The starting design is a nanobody that lies across the helices of an HPt domain-containing protein from a Chloroflexota bacterium. Nothing here is measured: every structure and outcome is a computed prediction.

Target sequence: MYVFNISIRVLDNYILRVGILQSMDDFDVEEWAEMQTKYVTHIISEIPKIKAALNSKDYEGLRIFGHNIKGSGGMYGFDDVTDVGFKMESLAKAEDFNSLEAVVGELETIINAKNCK

Starting nanobody: QVQLQESGGGLVQAGGSLRLSCAASGYTSSIIAMGWYRQAPGKEREFVAAIISGVIANYADSVKGRFTISRDNAKNTVYLQMNSLKPEDTAVYYCAAGLNNQPFNLYWGQGTQVTVSS

Computed backbone of the complex, before any changes:
Amino acid sequence: MYVFNISIRVLDNYILRVGILQSMDDFDVEEWAEMQTKYVTHIISEIPKIKAALNSKDYEGLRIFGHNIKGSGGMYGFDDVTDVGFKMESLAKAEDFNSLEAVVGELETIINAKNCK
Amino acid sequence: QVQLQESGGGLVQAGGSLRLSCAASGYTSSIIAMGWYRQAPGKEREFVAAIISGVIANYADSVKGRFTISRDNAKNTVYLQMNSLKPEDTAVYYCAAGLNNQPFNLYWGQGTQVTVSS
Repeated sequence: MYVFNISIRVLDNYILRVGILQSMDDFDVEEWAEMQTKYVTHIISEIPKIKAALNSKDYEGLRIFGHNIKGSGGMYGFDDVTDVGFKMESLAKAEDFNSLEAVVGELETIINAKNCK
Repeated sequence: QVQLQESGGGLVQAGGSLRLSCAASGYTSSIIAMGWYRQAPGKEREFVAAIISGVIANYADSVKGRFTISRDNAKNTVYLQMNSLKPEDTAVYYCAAGLNNQPFNLYWGQGTQVTVSS
């Protein structure tokens, strides 16, 4: 199960962490991977709404979304999502459309890479 | 639905230690992750540490090596051991819980004050 459901990428992370931690069981690994997948999938499902908010200059909507991923990224092991959330929240407060356009593109890029098999 | 109760805050001298506890109650079967955030006066709430299923821990860079998060798997309780405390660690510390099907909607405790005097 571990070897089959855990890609080479996940196994590399486990070599670094499992060399220190010997106690992970199959259920915890599956639950962790499932939760990370749900988080990524949820953000992907929000991308059209975020793009629509950008195009309509709904800066408050962008601020709230940025705040939420800034707050939640670390909880699910995605520091890059946290960083994008911080940028998005700050730029939305500043109503900086051009920089927000770039940050939304950054979010889409990093989240699609996490969804890639 | 889920209620979180923090304890263990207080006043401590720089270089000292504190241990925070967070007990979850209510509909806890959907909790997959628990963690700690903090908010200093005049600043935004920031991530401190999280633990997933009692095994995988993630830390903010500013606390790595000084703070340790752990979870009692028999109870829905997490702990934050804070060592080598600095005045910059002064904040209200909030427990947070992530639910399986609500990754953006963290549940929050009421907060516990940690004050580190120089």

Numbering is sequential along each chain, with no antibody scheme. In the binder's CDR3 loop, Pro103 and Phe104 rest against target Tyr39 and His42, while CDR2 meets target Asp28, Glu31 and Trp32. Binder Ala33, Phe47, Ala50 and Leu106 gather around target Met75, and framework Glu44 forms a salt bridge with target Lys70. Each candidate is made from, and compared with, the best design so far, called the parent.

## Position 52

Is glycine in place of Ile52, a CDR2 residue resting on target Trp32, harmful or helpful? Helpful, the prediction says, and this candidate becomes the parent. Gly52 only grazes target Trp32 and Met35, so direct contacts do not explain the gain; glycine's flexibility may let the loop settle better.

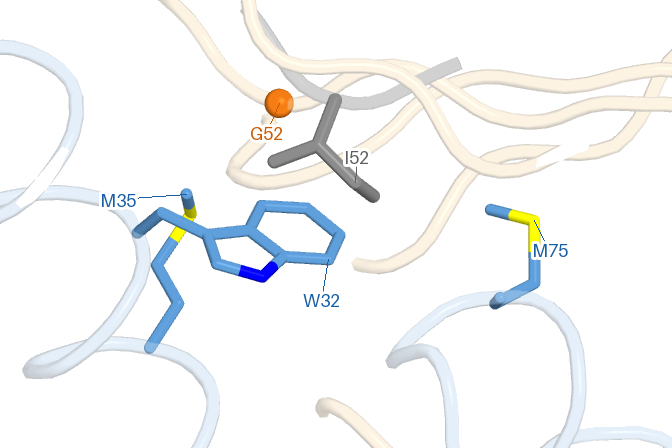
Glycine in place of Ile52 beside target Trp32, Met35 and Met75, with the old side chain gray, the new residue orange and the target blue. Here and below, any dashes link polar atoms that lie close in one sampled model; the description keeps to bonds found in a majority of the models.

## Position 52 again

Does valine in place of Gly52, which skims target Trp32 and Met35, weaken or strengthen binding? It weakens predicted binding, and the parent stays. No reliable pose emerges. Valine and isoleucine both branch next to the backbone, which may suit this spot poorly.

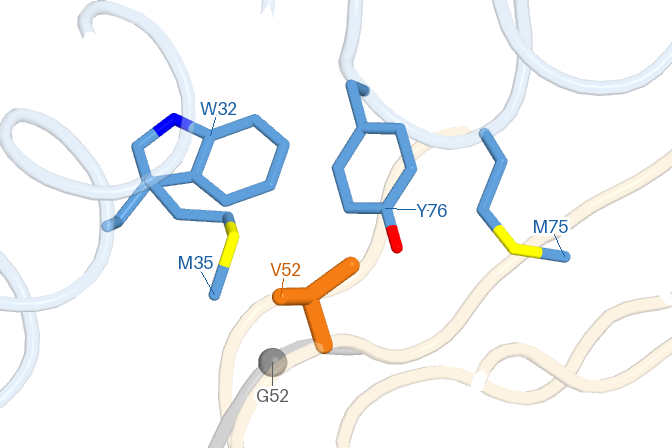
Valine in place of Gly52, with target Trp32, Met35, Met75 and Tyr76.

## Position 100

Asn100 in CDR3 hydrogen-bonds to target Lys38. Is the effect on affinity of arginine in its place positive, negative or null? About null, as computed, so asparagine stays. The pose shifts, with salt bridges from Arg100 to target Glu31 and from binder Glu44 to target Lys93. Binder Ser53 loses its bond to that Glu31, so gains and losses may cancel.

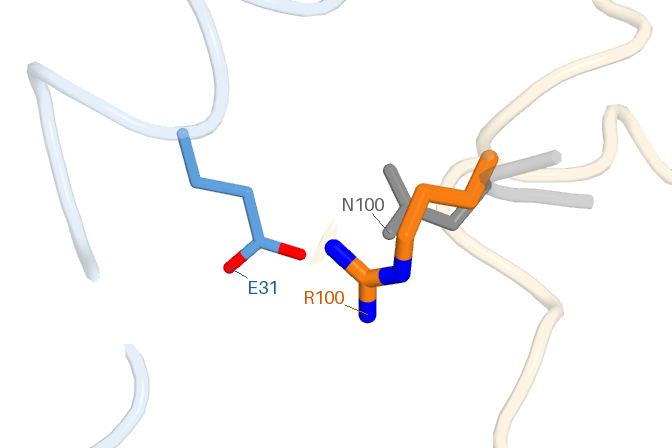
Arginine in place of Asn100 near target Glu31, with the old binder laid onto the new pose.

## Positions 35, 50, 52 and 56

This candidate has lysine in place of both Gly35 and Ala50, asparagine in place of Gly52 and glutamine in place of Ile56. The first two adjoin target Met75, Gly52 skims target Trp32, and Ile56 rests on target Asp28, Val29 and Trp32. Would the set be worth keeping? No, predicted binding declines sharply, and the pose is uncertain. Burying charges beside a methionine is plausibly costly, but no substitution is tested alone.

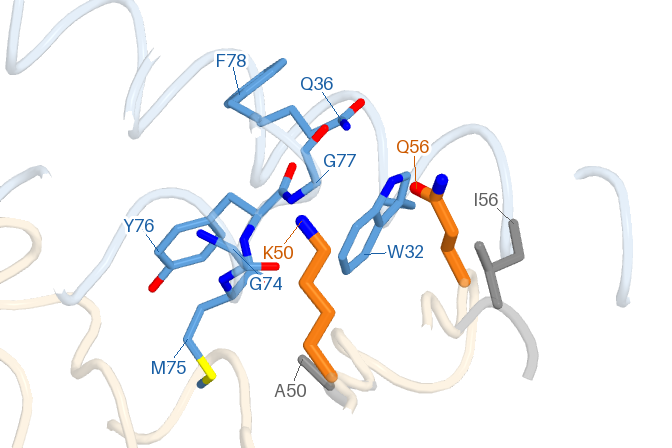
Lysine in place of Ala50 and glutamine in place of Ile56, laid onto the parent's pose near target Trp32 and Met75.

## Positions 32 and 104

Ile32 in CDR1 touches target Met35 and Tyr76, and Phe104 touches target Tyr39, His42 and Asn68. Is leucine in place of Ile32, with tyrosine in place of Phe104, predicted to improve on the parent? Yes, greatly, and both are carried forward. Leu32 also reaches target Lys38. Tyr104 keeps the ring's packing, meets target Phe65 and hydrogen-bonds to target Glu46. A hydroxyl seems well suited to this groove's acidic edge, though either substitution could drive the gain.

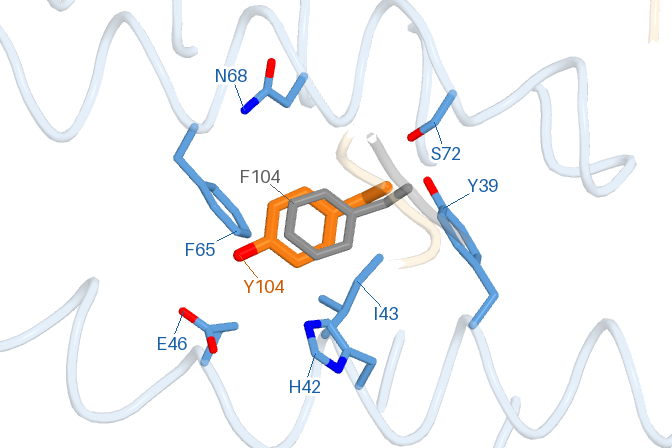
Tyrosine in place of Phe104 among target Tyr39, His42, Glu46 and Phe65.

## Positions 32, 55, 98 and 105

Here valine is in place of Leu32, isoleucine in place of Val55, and alanine in place of both Gly98 and Asn105. Leu32 lies against target Met35, Lys38 and Tyr76, and Val55 against target Asp28; the others graze target Tyr76 and Asn68, respectively. Is this harmful or helpful? Very harmful, by the prediction. Val32 retains only target Met35, Ile55 and Ala105 find no lasting partner, and Ala98 brushes target Met75 and Tyr76. Lost packing is a likely cause.

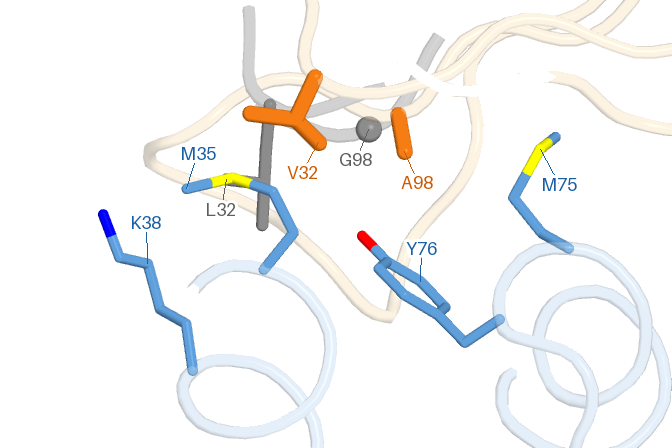
Valine in place of Leu32 and alanine in place of Gly98, with target Met35, Lys38, Met75 and Tyr76.

## Positions 54 and 56

In CDR2, Gly54 grazes target Glu31, and Ile56 covers target Asp28, Val29 and Trp32. Does arginine in place of Gly54, with alanine in place of Ile56, weaken or strengthen binding? Neither; predicted binding is about steady, and the parent stays. Both new residues make backbone hydrogen bonds to target Glu31, perhaps offsetting the isoleucine's lost packing.

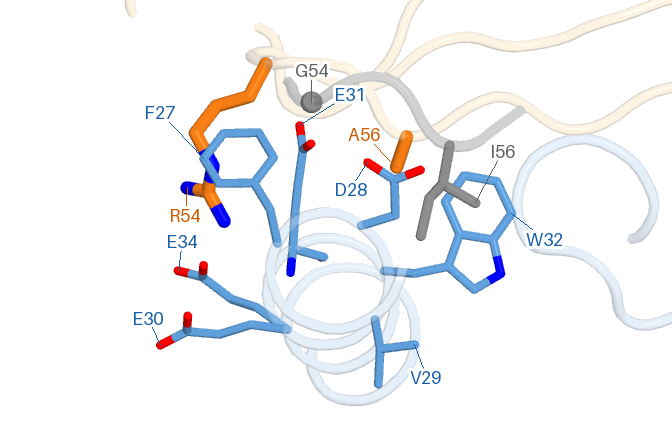
Arginine in place of Gly54 and alanine in place of Ile56, with target Phe27, Glu31 and Trp32.

## Position 54 alone

Is the effect of arginine in place of Gly54, at the fringe of target Glu31, positive, negative or null by itself? Negative for predicted affinity. Arg54 again meets target Phe27 and Glu31, but binder Val55 leaves target Asp28 and Ile56 leaves target Val29. Comparison with the previous candidate suggests that Arg54 is better accommodated with a small residue at 56.

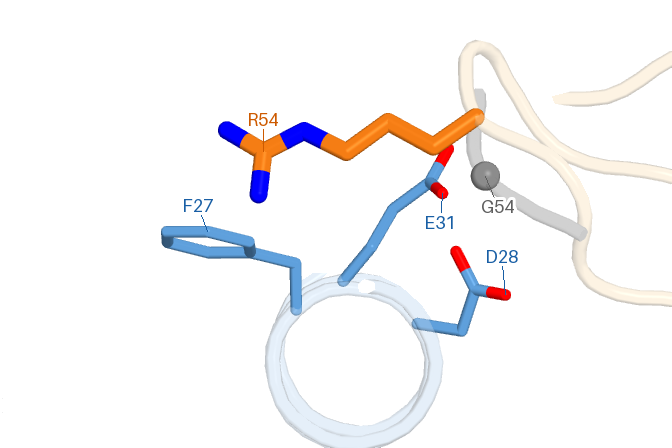
Arginine in place of Gly54, with target Phe27, Asp28 and Glu31.

## Positions 32 and 106

Leu32 contacts target Met35, Lys38 and Tyr76, and Leu106 contacts target Ser72 and Met75. Would phenylalanine in place of Leu32 and isoleucine in place of Leu106 be worth keeping? No, modelled binding declines. Ile106 keeps the same partners, while Phe32 trades target Lys38 for Glu31 and Trp32. The ring may displace its neighbours, since binder Ala33, Tyr37 and Val55 lose some packing.

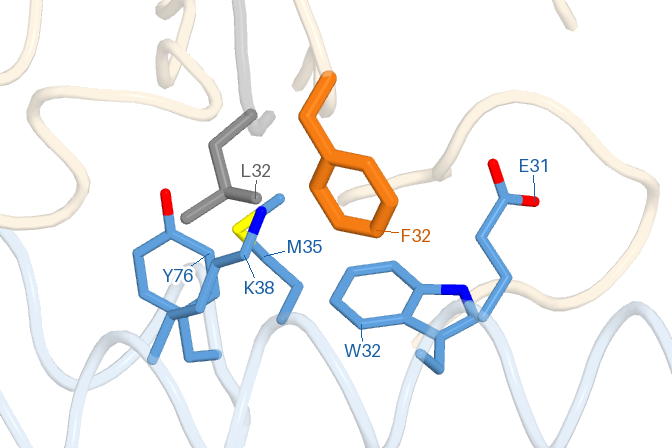
Phenylalanine in place of Leu32, with target Glu31, Trp32, Met35, Lys38 and Tyr76.

## Position 96

Ala96, at the base of CDR3, just reaches target Met75. Is isoleucine in its place predicted to be an improvement? No, it is a long step backward. Ile96 presses on target Met75 while binder Ala33 loses touch with it, suggesting that extra bulk disturbs an already snug fit.

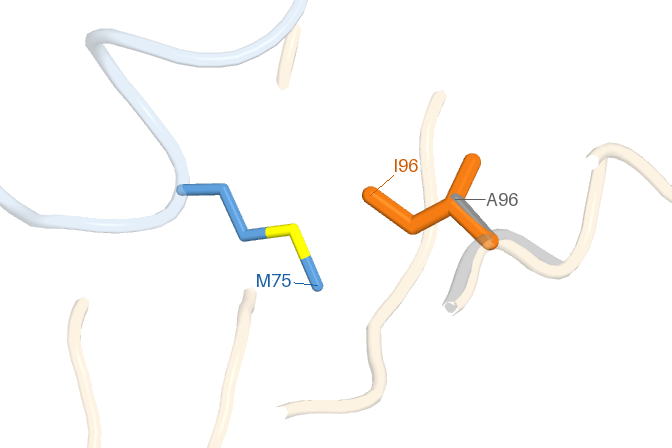
Isoleucine in place of Ala96 beside target Met75.

## Positions 52 and 98

Gly52 skims target Trp32 and Met35, and Gly98 skims target Tyr76. Is aspartate in place of each harmful or helpful? Very harmful, as computed. Asp98 hydrogen-bonds to target Tyr76, but Asp52 sits near the like charge of target Glu31, and binder Leu32 loses its packing. Repulsion and crowding may both contribute.

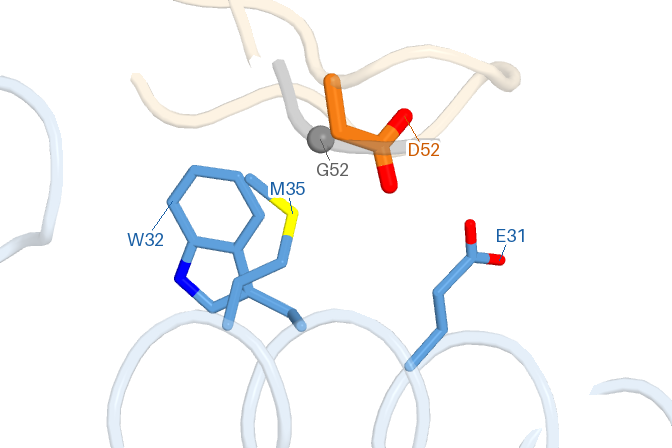
Aspartate in place of Gly52, with target Glu31, Trp32 and Met35.

## Positions 32 and 53

Leu32 spans target Met35, Lys38 and Tyr76, and Ser53 hydrogen-bonds to target Glu31. Does isoleucine in place of Leu32, with methionine in place of Ser53, weaken or strengthen binding? It weakens expected binding. Ile32 misses target Lys38, and Met53 lacks the hydroxyl that bonds to target Glu31. Either loss could matter.

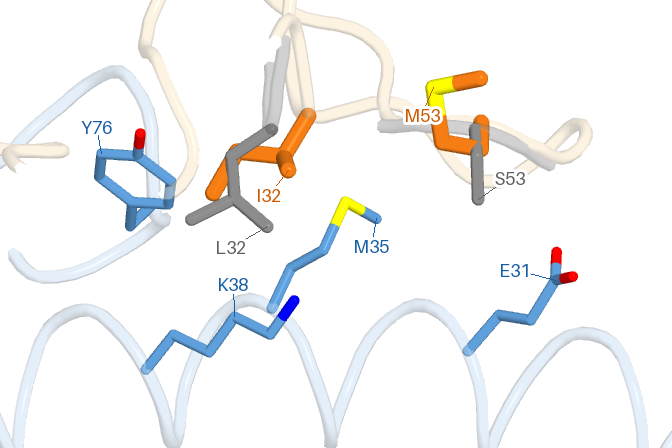
Isoleucine in place of Leu32 and methionine in place of Ser53, with target Glu31, Met35, Lys38 and Tyr76.

## Positions 53, 55, 96 and 103

This candidate puts tyrosine in place of Ser53, Val55 and Ala96, which meet target Glu31, Asp28 and Met75, respectively. It also has threonine in place of Pro103, which nestles against target Tyr39, His42 and Tyr76. Is the effect positive, negative or null? Strongly negative for predicted affinity. Without a trustworthy pose the cause is unclear, though a ring at 96 may crowd the site as isoleucine seems to.

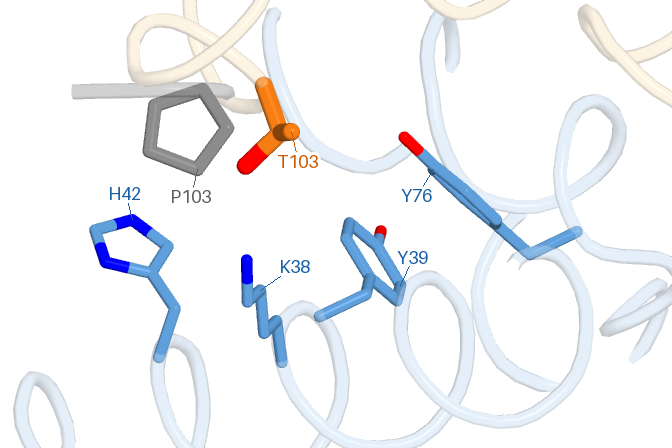
Threonine in place of Pro103, with target Lys38, Tyr39, His42 and Tyr76.

## Positions 58 and 96

Asn58 rests on target Trp32 and hydrogen-bonds to the backbone of target Gly74, while Ala96 brushes target Met75. Would histidine in place of Asn58 and valine in place of Ala96 be worth keeping? No, computed binding declines. His58 keeps the packing but loses the bond. Val96 meets target Met75 as binder Ala33 lets go of it, again suggesting crowding.

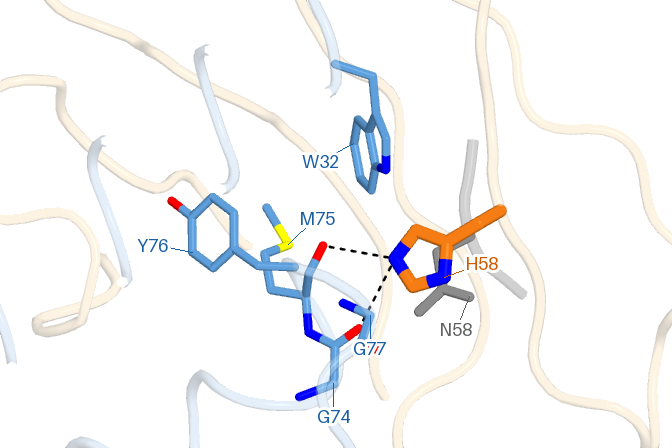
Histidine in place of Asn58, with target Trp32, Gly74 and Met75.

## Positions 54, 56, 57 and 105

Arginine in place of Gly54 and alanine in place of Ile56 return, with threonine in place of Ala57 and proline in place of Asn105. Ile56 covers target Asp28, Val29 and Trp32; the others graze target Glu31, Trp32 and Asn68, respectively. Is this candidate predicted to improve on the parent? Yes, and all four are carried forward.

Arg54 forms a salt bridge with target Glu34, Ala56 makes backbone hydrogen bonds to target Asp28 and Glu31, and Thr57 brushes that Asp28. Pro105 sits against target Asn68 and may stiffen CDR3. Since the first pair alone is about neutral, the gain appears to need Thr57, Pro105 or both.

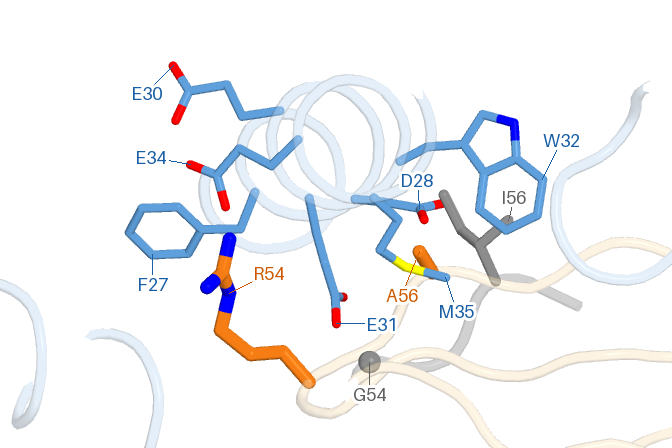
Arginine in place of Gly54 and alanine in place of Ile56, with target Asp28, Glu31, Trp32 and Glu34.

## Position 104

Tyr104 lies among target Tyr39, His42, Ile43, Phe65 and Ile69 and bonds to target Glu46. Is lysine in its place harmful or helpful? Very harmful, the prediction says. Lys104 holds no stable contact, and binder Pro103 loses target Tyr39 and Tyr76. A flexible, charged chain apparently cannot replace a ring in this largely nonpolar groove.

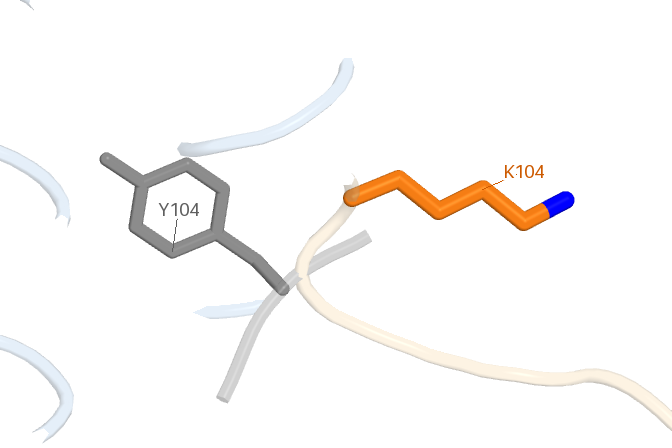
Lysine in place of Tyr104, with the old binder laid onto the new pose and no target residue close enough to draw.

## Positions 33 and 34

In CDR1, Ala33 rests on target Met75 and Met34 scarcely reaches it. Does phenylalanine in place of each weaken or strengthen binding? It greatly weakens predicted binding. Phe33 still touches target Met75, Phe34 has no lasting target partner, and binder Leu32 loses target Lys38 and Tyr76. The pair is probably too bulky.

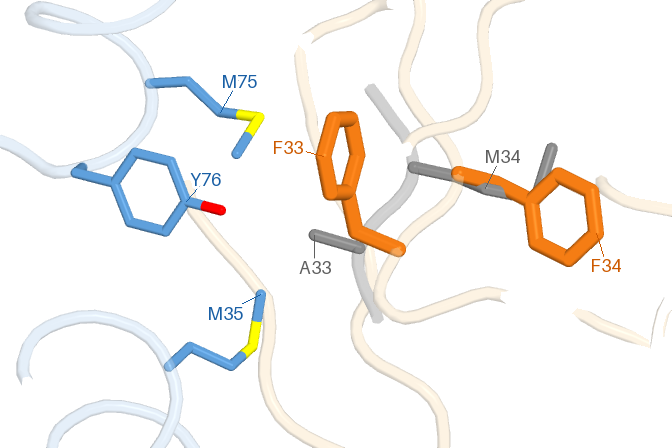
Phenylalanine in place of both Ala33 and Met34, with target Met35, Met75 and Tyr76.

## Positions 54 and 105

Arg54 engages target Glu31 and Glu34, and Pro105 touches target Asn68. Is the effect of lysine in place of Arg54, with threonine in place of Pro105, positive, negative or null? Negative for modelled affinity. Thr105 adds a hydrogen bond to target Asn68, but Lys54 lacks the salt bridge to target Glu34. Arginine's reach or proline's rigidity may be what is missed.

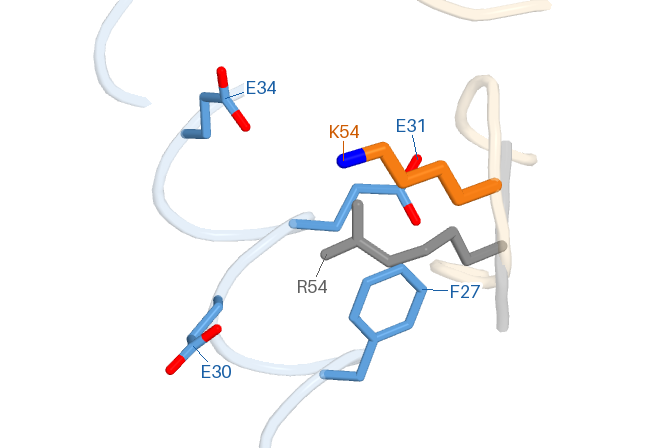
Lysine in place of Arg54, with target Phe27, Glu30, Glu31 and Glu34.

## Positions 53 and 102

Ser53 bonds to target Glu31 through both side chain and backbone, and Gln102 in CDR3 grazes target His42. Is arginine in place of each predicted to be an improvement? No, it is roughly equal, and the parent stays. Arg53 keeps only the backbone bond, and Arg102 remains peripheral. Positive charge near an acidic patch may make up for the lost hydroxyl.

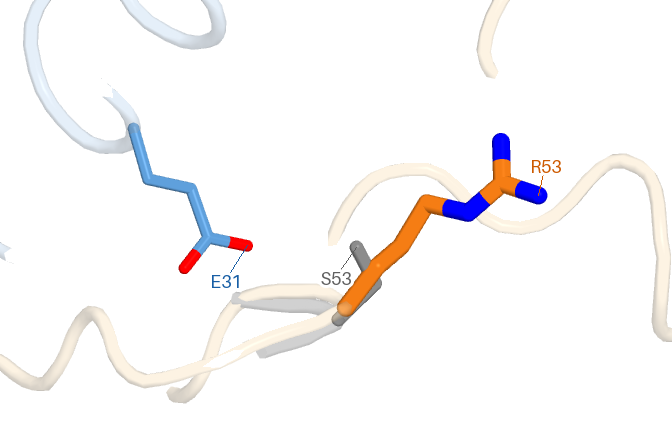
Arginine in place of Ser53 beside target Glu31.

## What the target wants

The best design overall carries Leu32, Gly52, Arg54, Ala56, Thr57, Tyr104 and Pro105. It is predicted to bind far better than the start, with a confidently modelled interface.

Final nanobody: QVQLQESGGGLVQAGGSLRLSCAASGYTSSILAMGWYRQAPGKEREFVAAIGSRVATNYADSVKGRFTISRDNAKNTVYLQMNSLKPEDTAVYYCAAGLNNQPYPLYWGQGTQVTVSS

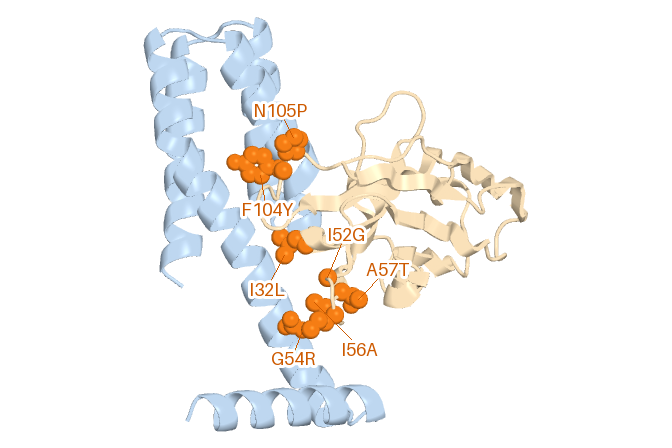
The final complex, with the target pale blue, the binder pale orange and side chains that differ from the start as orange spheres.

The predictions favor an aromatic residue at binder position 104, where tyrosine fills the groove by target Tyr39 and His42 and reaches target Glu46. In the best design prolines flank it, and Leu32 spans target Met35, Lys38 and Tyr76, though none of these is tested alone. Around target Met75, the favored arrangement keeps binder positions 33, 35, 50 and 96 small, with Phe47 and Leu106 supplying nonpolar packing. In CDR2, the predictions favor glycine at 52 and backbone hydrogen bonds to the target's acidic helix, with Arg54 appearing in an improved design only alongside Ala56, Thr57 and Pro105.

They disfavor added bulk or charge around target Met75, lysine at binder position 104, branched residues at 52, and aspartates at 52 and 98 together. A new contact is no guarantee of a gain, especially when it costs a neighbour its packing.